Shaping a nanobody against an actinomycete DNA-binding protein

How does a binder grip a small protein whose nonpolar side chains are interspersed with many charged ones? Covering nonpolar surface is generally favorable, but a charge or backbone group that loses its water needs a new partner. Here the target is a DNA-binding protein from Actinomycetes, possibly a single domain of it, and the binder is a 125-residue nanobody.

Target sequence: MPEQEVATEPVLYRVKDAMAVLRMSKTVIYELIRAGRLRTVKEGRTRFVPASAIAEYVALLEREAGGRK

Starting nanobody: QVQLQESGGGLVQPGGSLRLSCAASGLTFSINAMGWFRQAPGKEREFVAMIGSSGSSADYADSVKGRFTISRDNGKNTVYLQMDSLKPEDTAVYYCAALIPRRGVTGIEGLRLSWGQGTQVTVSS

Nothing here is measured; every structure and outcome is a computed prediction. Numbering runs sequentially along each chain and follows no antibody scheme. Each round makes replacements in the template, the best design so far, within the nanobody's binding loops CDR1, CDR2 and CDR3.

Round 1. What happens to complex formation with A to G at position 33, S to A at 53, D to I at 59 and L to E at 113? Prediction: it is disfavored. These replacements span all three loops, removing an acid from CDR2 and adding one to CDR3. Neither the starting design nor the variant can be placed reliably on the target, so no contacts explain the decline. The starting design remains the template.

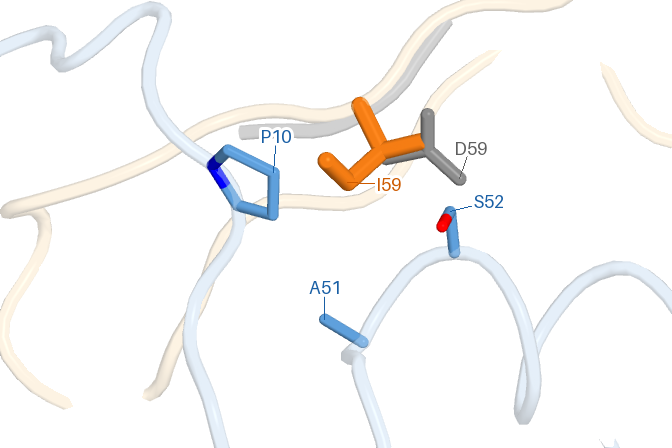
D to I at position 59 near target P10, A51 and S52, with the old binder laid onto the new pose, the old side chain gray, the new one orange and target residues blue. Throughout, dashed lines are the polar contacts of just the one model drawn; the text counts only contacts that most of the models share.

Round 2. Is the variant with I to W at position 51, A to G at 58, T to R at 106 and L to D at 113 an upgrade or a downgrade? Prediction: a downgrade. CDR2 receives a bulky ring and a flexible glycine, and CDR3 two charges. The binding position stays uncertain, no single replacement can be blamed, and all are dropped.

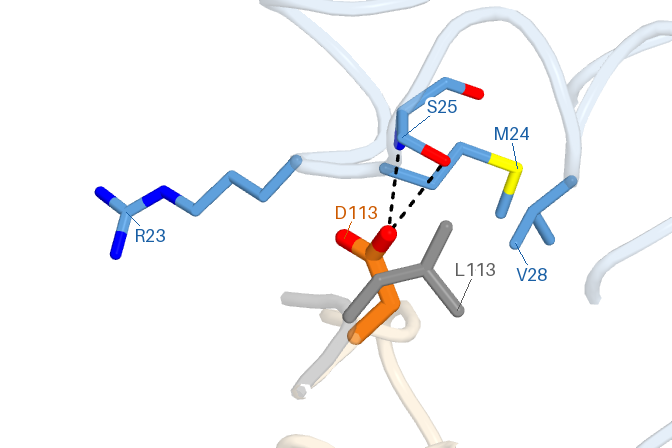
L to D at position 113 near target R23, M24, S25 and V28, with the old binder laid onto the new pose.

Round 3. In which direction does binding move with S to A at position 53, L to M at 99, T to S at 106 and L to F at 113? Prediction: downward. The three CDR3 replacements broadly preserve polarity while altering shape, and the CDR2 replacement removes a hydroxyl. Without a dependable model of the complex, the cause is unclear. The template stands.

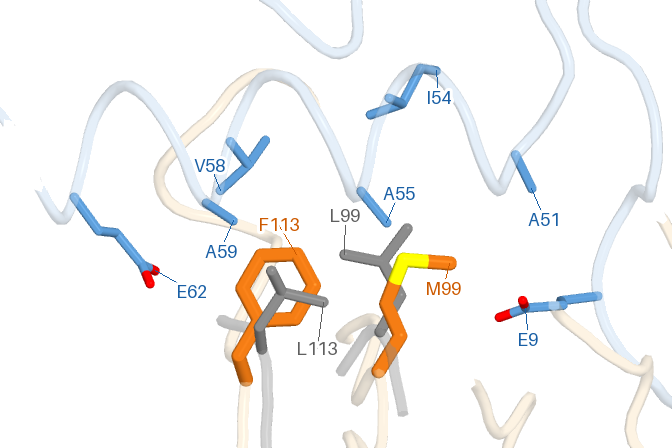
L to F at position 113 and L to M at 99, with target A51, A55, V58 and E62.

Round 4. What would you expect L to F at position 99 and L to Q at 113 to do to binding strength? Prediction: probably weaken it. One CDR3 leucine becomes aromatic and the other polar, but again there are no trustworthy contacts to compare. Both leucines stay.

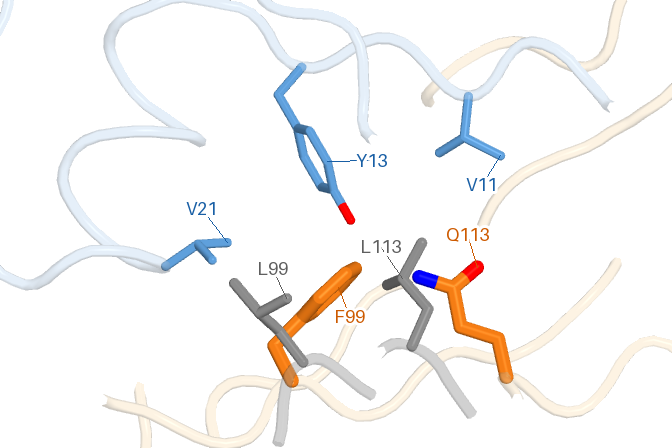
L to Q at position 113 and L to F at 99 near target V11, Y13 and V21, with the old binder laid onto the new pose.

Round 5. Could S to A at position 57, G to L at 107, I to L at 108 and L to Y at 113 give a tighter hold? Prediction: no, a looser one. The added bulk in CDR3 and the loss of a CDR2 hydroxyl still leave the nanobody without a defined seat on the target. The set is discarded.

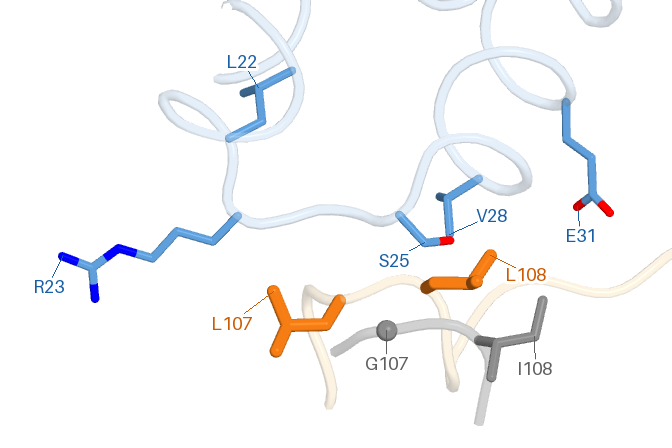
I to L at position 108 and G to L at 107 near target L22, R23 and V28, with the old binder laid onto the new pose.

Round 6. How does S to A at position 53, on its own, affect complex formation? Prediction: it is essentially unaffected. Docking is unresolved with or without this CDR2 hydroxyl, and the template keeps its serine.

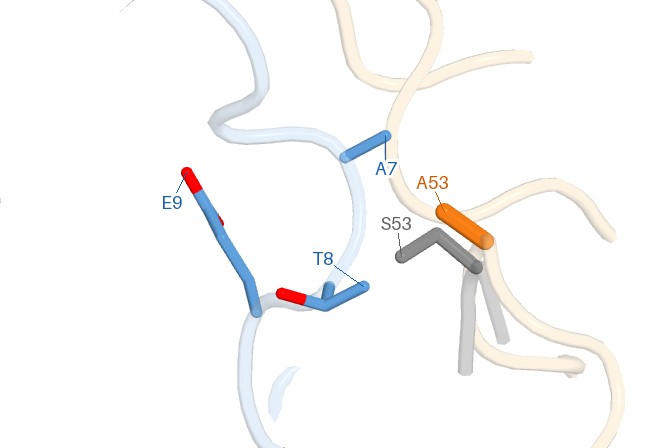
S to A at position 53, with target A7, T8 and E9.

Round 7. Is G to S at position 52, together with S to A at 53, an upgrade or a downgrade? Prediction: an upgrade. A credible complex now emerges, in which binder S52 grazes target E9 and V11, and binder A53 grazes target E9. Since the alanine alone makes little difference, the serine or the pairing appears responsible. Such light contacts explain little, though replacing glycine may steady CDR2. Both replacements enter the template.

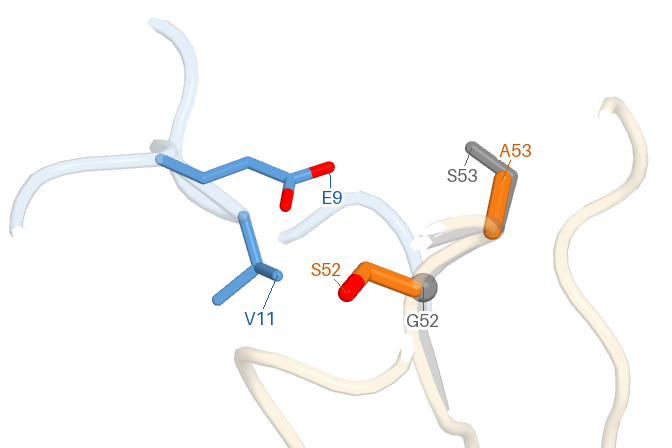
G to S at position 52 and S to A at 53 near target E9 and V11, with the old binder laid onto the new pose.

Round 8. Which way does binding go with D to S at position 59? Prediction: downward. In the template, this CDR2 aspartate forms a salt bridge with target R39 and lies against target S52, hydrogen bonding to it. Serine is shorter and uncharged, and the variant's placement becomes uncertain, suggesting that this template leans on those polar contacts. The binder keeps D59.

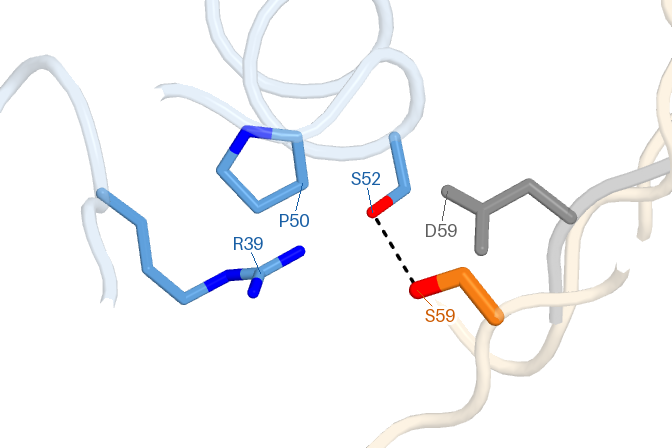
D to S at position 59, with target R39, P50 and S52.

Round 9. What, if anything, should A to Y at position 33 do to binding strength? Prediction: probably strengthen it greatly. The CDR1 alanine has no lasting contact, whereas tyrosine rests against target A7, T8, P10 and A51 and hydrogen bonds to target Y13 and the P10 backbone. A broad ring with a polar tip seems well suited to linking this loop and helix. Binder M50 also gains contact with target A51, and binder S52 a hydrogen bond to target E9, although binder D59 loses its salt bridge. Y33 is carried forward.

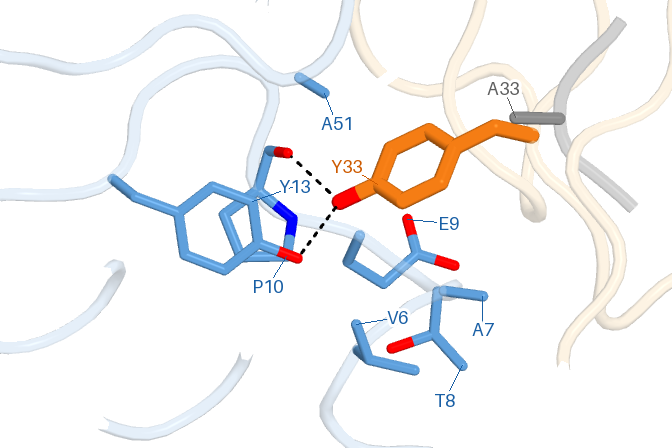
A to Y at position 33, with target A7, T8, P10, Y13 and A51.

Round 10. Could M to Y at position 50, S to I at 54, G to I at 107 and I to V at 108 tighten the hold? Prediction: no, it is far looser. In the template's CDR2, M50 lies against target A51, S52 and A55, and S54 hydrogen bonds to target E9. In CDR3, G107 skims the surface, while I108 nestles among target L22, M24, Y57 and L61. The variant has no reliable placement. Crowding at 50 or 107, a missing hydroxyl at 54 or poorer filling at 108 could each contribute. None is kept.

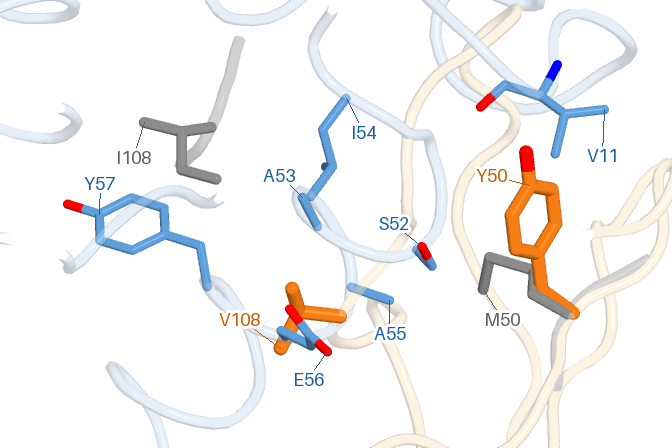
I to V at position 108 and M to Y at 50 near target S52, A55 and Y57, with the variant laid onto the earlier pose.

Round 11. How does complex formation respond to S to R at position 54, S to G at 57, P to R at 101 and T to G at 106? Prediction: it is favored. In CDR2, R54 forms a salt bridge with target E9 where serine offers a hydrogen bond. In CDR3, R101 preserves proline's contact with target V6 and adds a hydrogen bond to the target's V21 backbone. Binder G57 and G106 give up most of the contact with target V11 and R23, respectively. Long positive side chains plausibly suit the target's acidic N-terminal stretch, but no replacement is tested alone. All four join the template.

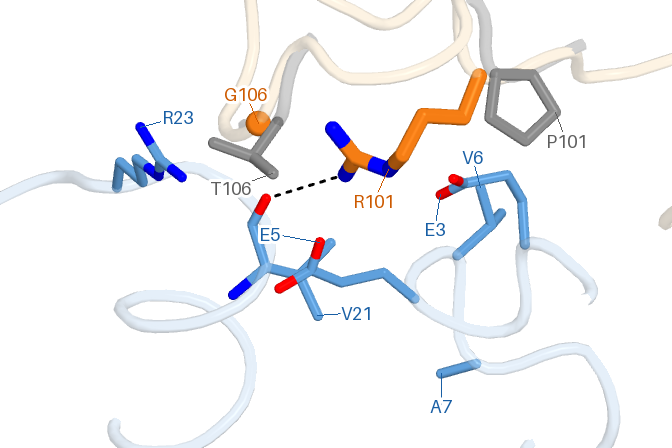
P to R at position 101 and T to G at 106, with target E5, V6, V21 and R23.

Round 12. Do I to R at position 31, R to S at 54, G to I at 106 and E to R at 109 make an upgrade or a downgrade? Prediction: neither, a sideways move. Binder position 31 trades a faint contact with target T8 for a salt bridge with E5, and I106 leans on target R23. However, the salt bridge to target E9 and the hydrogen bond to V21 disappear, so gains and losses may cancel. Binder position 109 makes no steady contact in either form. The template is unchanged.

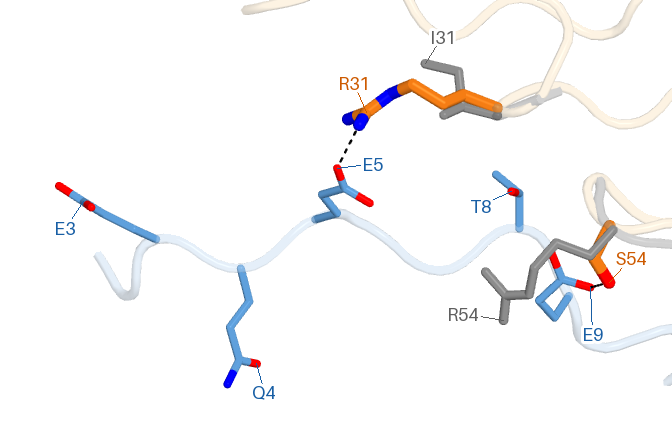
I to R at position 31 and R to S at 54, with target E5, T8 and E9.

Round 13. In which direction does S to D at position 52 move binding? Prediction: downward. The binder's serine hydrogen bonds to target E9, whereas aspartate lies against target V11 instead, probably because the two acids repel. Binder Y33 also loses its hold on target A7 and T8. Binder D59 regains its salt bridge to target R39, evidently without making up the difference. Serine stays.

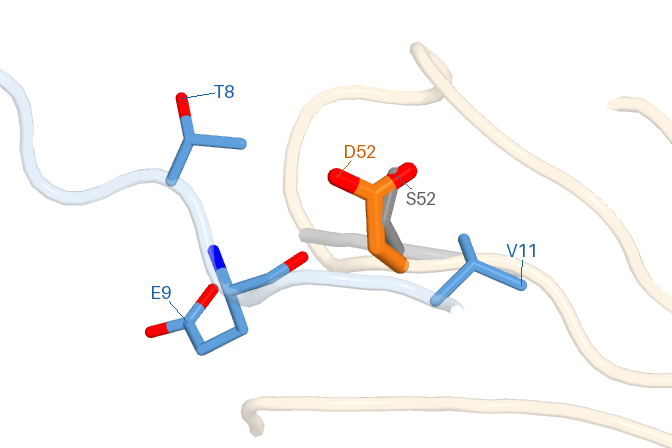
S to D at binder position 52, with target T8, E9 and V11.

Round 14. What would you expect for binding from A to T at position 58, R to K at 103, G to T at 106 and G to S at 107? Prediction: probably a large weakening. The contacts do not explain it. Binder K103 gains packing against target P2 and E3, and T106 against target R23, while binder positions 58 and 107 remain peripheral. CDR3 may need glycine's flexibility at 107, which would also fit round 10, but neither round isolates it. The set is dropped.

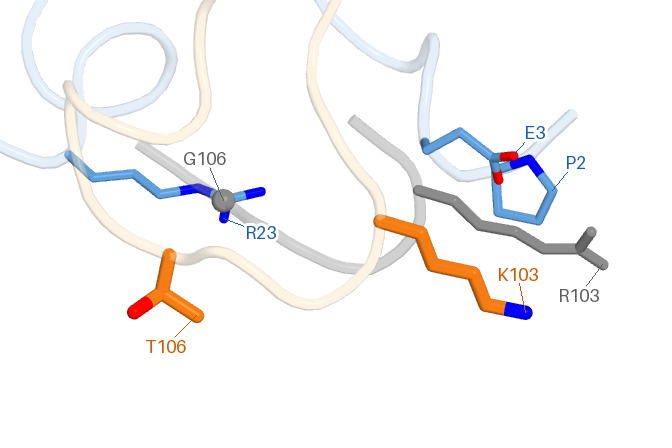
R to K at position 103 and G to T at 106, with target P2, E3 and R23.

Round 15. Could L to I at position 113 give a tighter hold? Prediction: no, the hold stays similar. At this CDR3 position both isomers cover A55, V58 and A59 on a target helix and make a backbone hydrogen bond to target E62. The patch seems to accept either shape. A new contact between framework F37 and target E56 brings no clear benefit, and leucine remains.

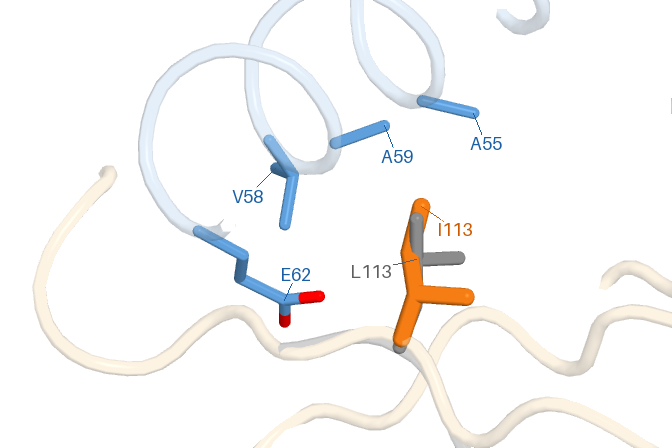
L to I at position 113, with target A55, V58, A59 and E62.

Round 16. What does L to G at position 113 do to complex formation? Prediction: it is strongly disfavored. Glycine has no side chain to cover target A55, V58 and A59, and the nanobody no longer docks convincingly. Alongside the isoleucine result, this suggests that nonpolar bulk matters here, though a floppier backbone may also contribute. Leucine is retained.

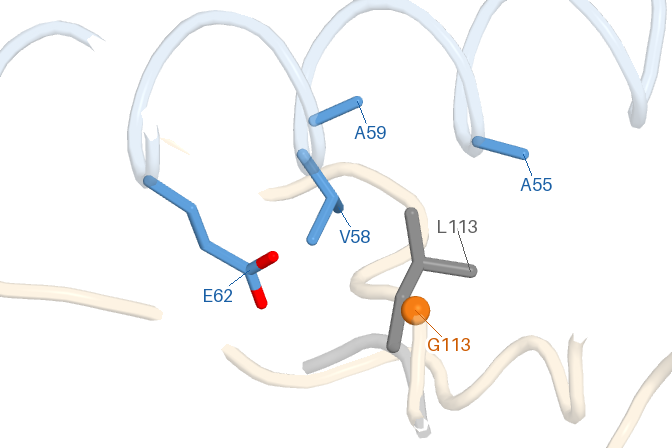
L to G at position 113 near target A55, V58, A59 and E62, with the variant laid onto the earlier pose.

Round 17. Is Y to R at position 33 an upgrade or a downgrade? Prediction: a large downgrade. The template's tyrosine fits against target V6, A7, T8, P10 and A51, hydrogen bonding to target Y13 and the A7 and P10 backbones. With arginine, the complex is no longer well defined. Length and hydrogen bonding alone appear insufficient, and the poorer showing of alanine also points to the ring's value. Tyrosine stays.

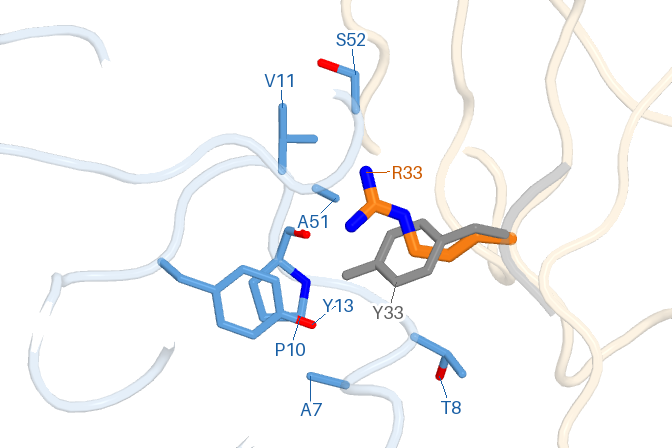
Y to R at position 33 near target A7, P10, Y13 and A51, with the variant laid onto the earlier pose.

Round 18. Which way does binding move with S to G at position 52, A to G at 53, S to G at 56 and R to L at 101? Prediction: downward. CDR2 loses both serine hydrogen bonds to target E9, along with its contacts to target T8. Binder L101 touches target V21 but cannot make arginine's hydrogen bond. Binder N32 and Y33 pick up contacts with target E9, while Y33 lets go of target A7 and T8. Lost polar bonds and a looser CDR2 are both plausible causes, and the template stands.

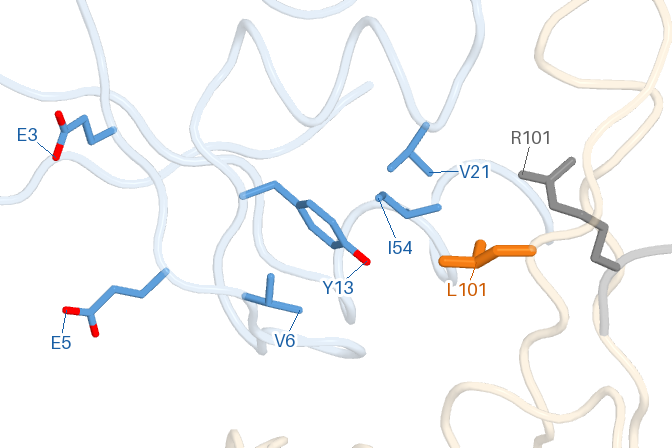
R to L at position 101, with target V6, Y13, V21 and I54.

The best design overall comes from round 11 and is predicted to bind far better than the start, with a confidently modelled interface. It carries A to Y at position 33, G to S at 52, S to A at 53, S to R at 54, S to G at 57, P to R at 101 and T to G at 106.

Final nanobody: QVQLQESGGGLVQPGGSLRLSCAASGLTFSINYMGWFRQAPGKEREFVAMISARGSGADYADSVKGRFTISRDNGKNTVYLQMDSLKPEDTAVYYCAALIRRRGVGGIEGLRLSWGQGTQVTVSS

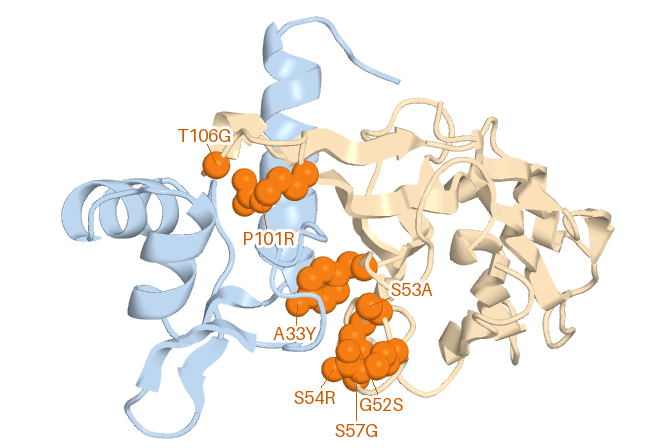
The final complex, with the target pale blue, the binder pale orange and side chains that differ from the start shown as orange spheres.

What does this target want from a binder? The predictions most clearly favor tyrosine at binder position 33, where it both packs and hydrogen bonds around target P10, and leucine or isoleucine at 113, over the target's nonpolar helix face. Around target E9 they favor hydrogen bond donors, supplied by binder S52, R54 and S56, although only position 52 is tested alone. Aspartate is preferred to serine at binder position 59 in an early template, but its salt bridge appears dispensable later.

With less direct support, the models favor nonpolar M50 and I108 on the binder, the latter also pairing its backbone with target L22, along with glycine at 107 and a long donor such as arginine at 101. Binder F37, F47 and L111 add packing, and E44 forms a salt bridge with target R63, but none of these is varied. The predictions argue against an acid at binder position 52, alanine or arginine at 33, and glycine at 113. They also caution against trusting extra contacts at the rim, which can accompany unchanged or much weaker predicted binding.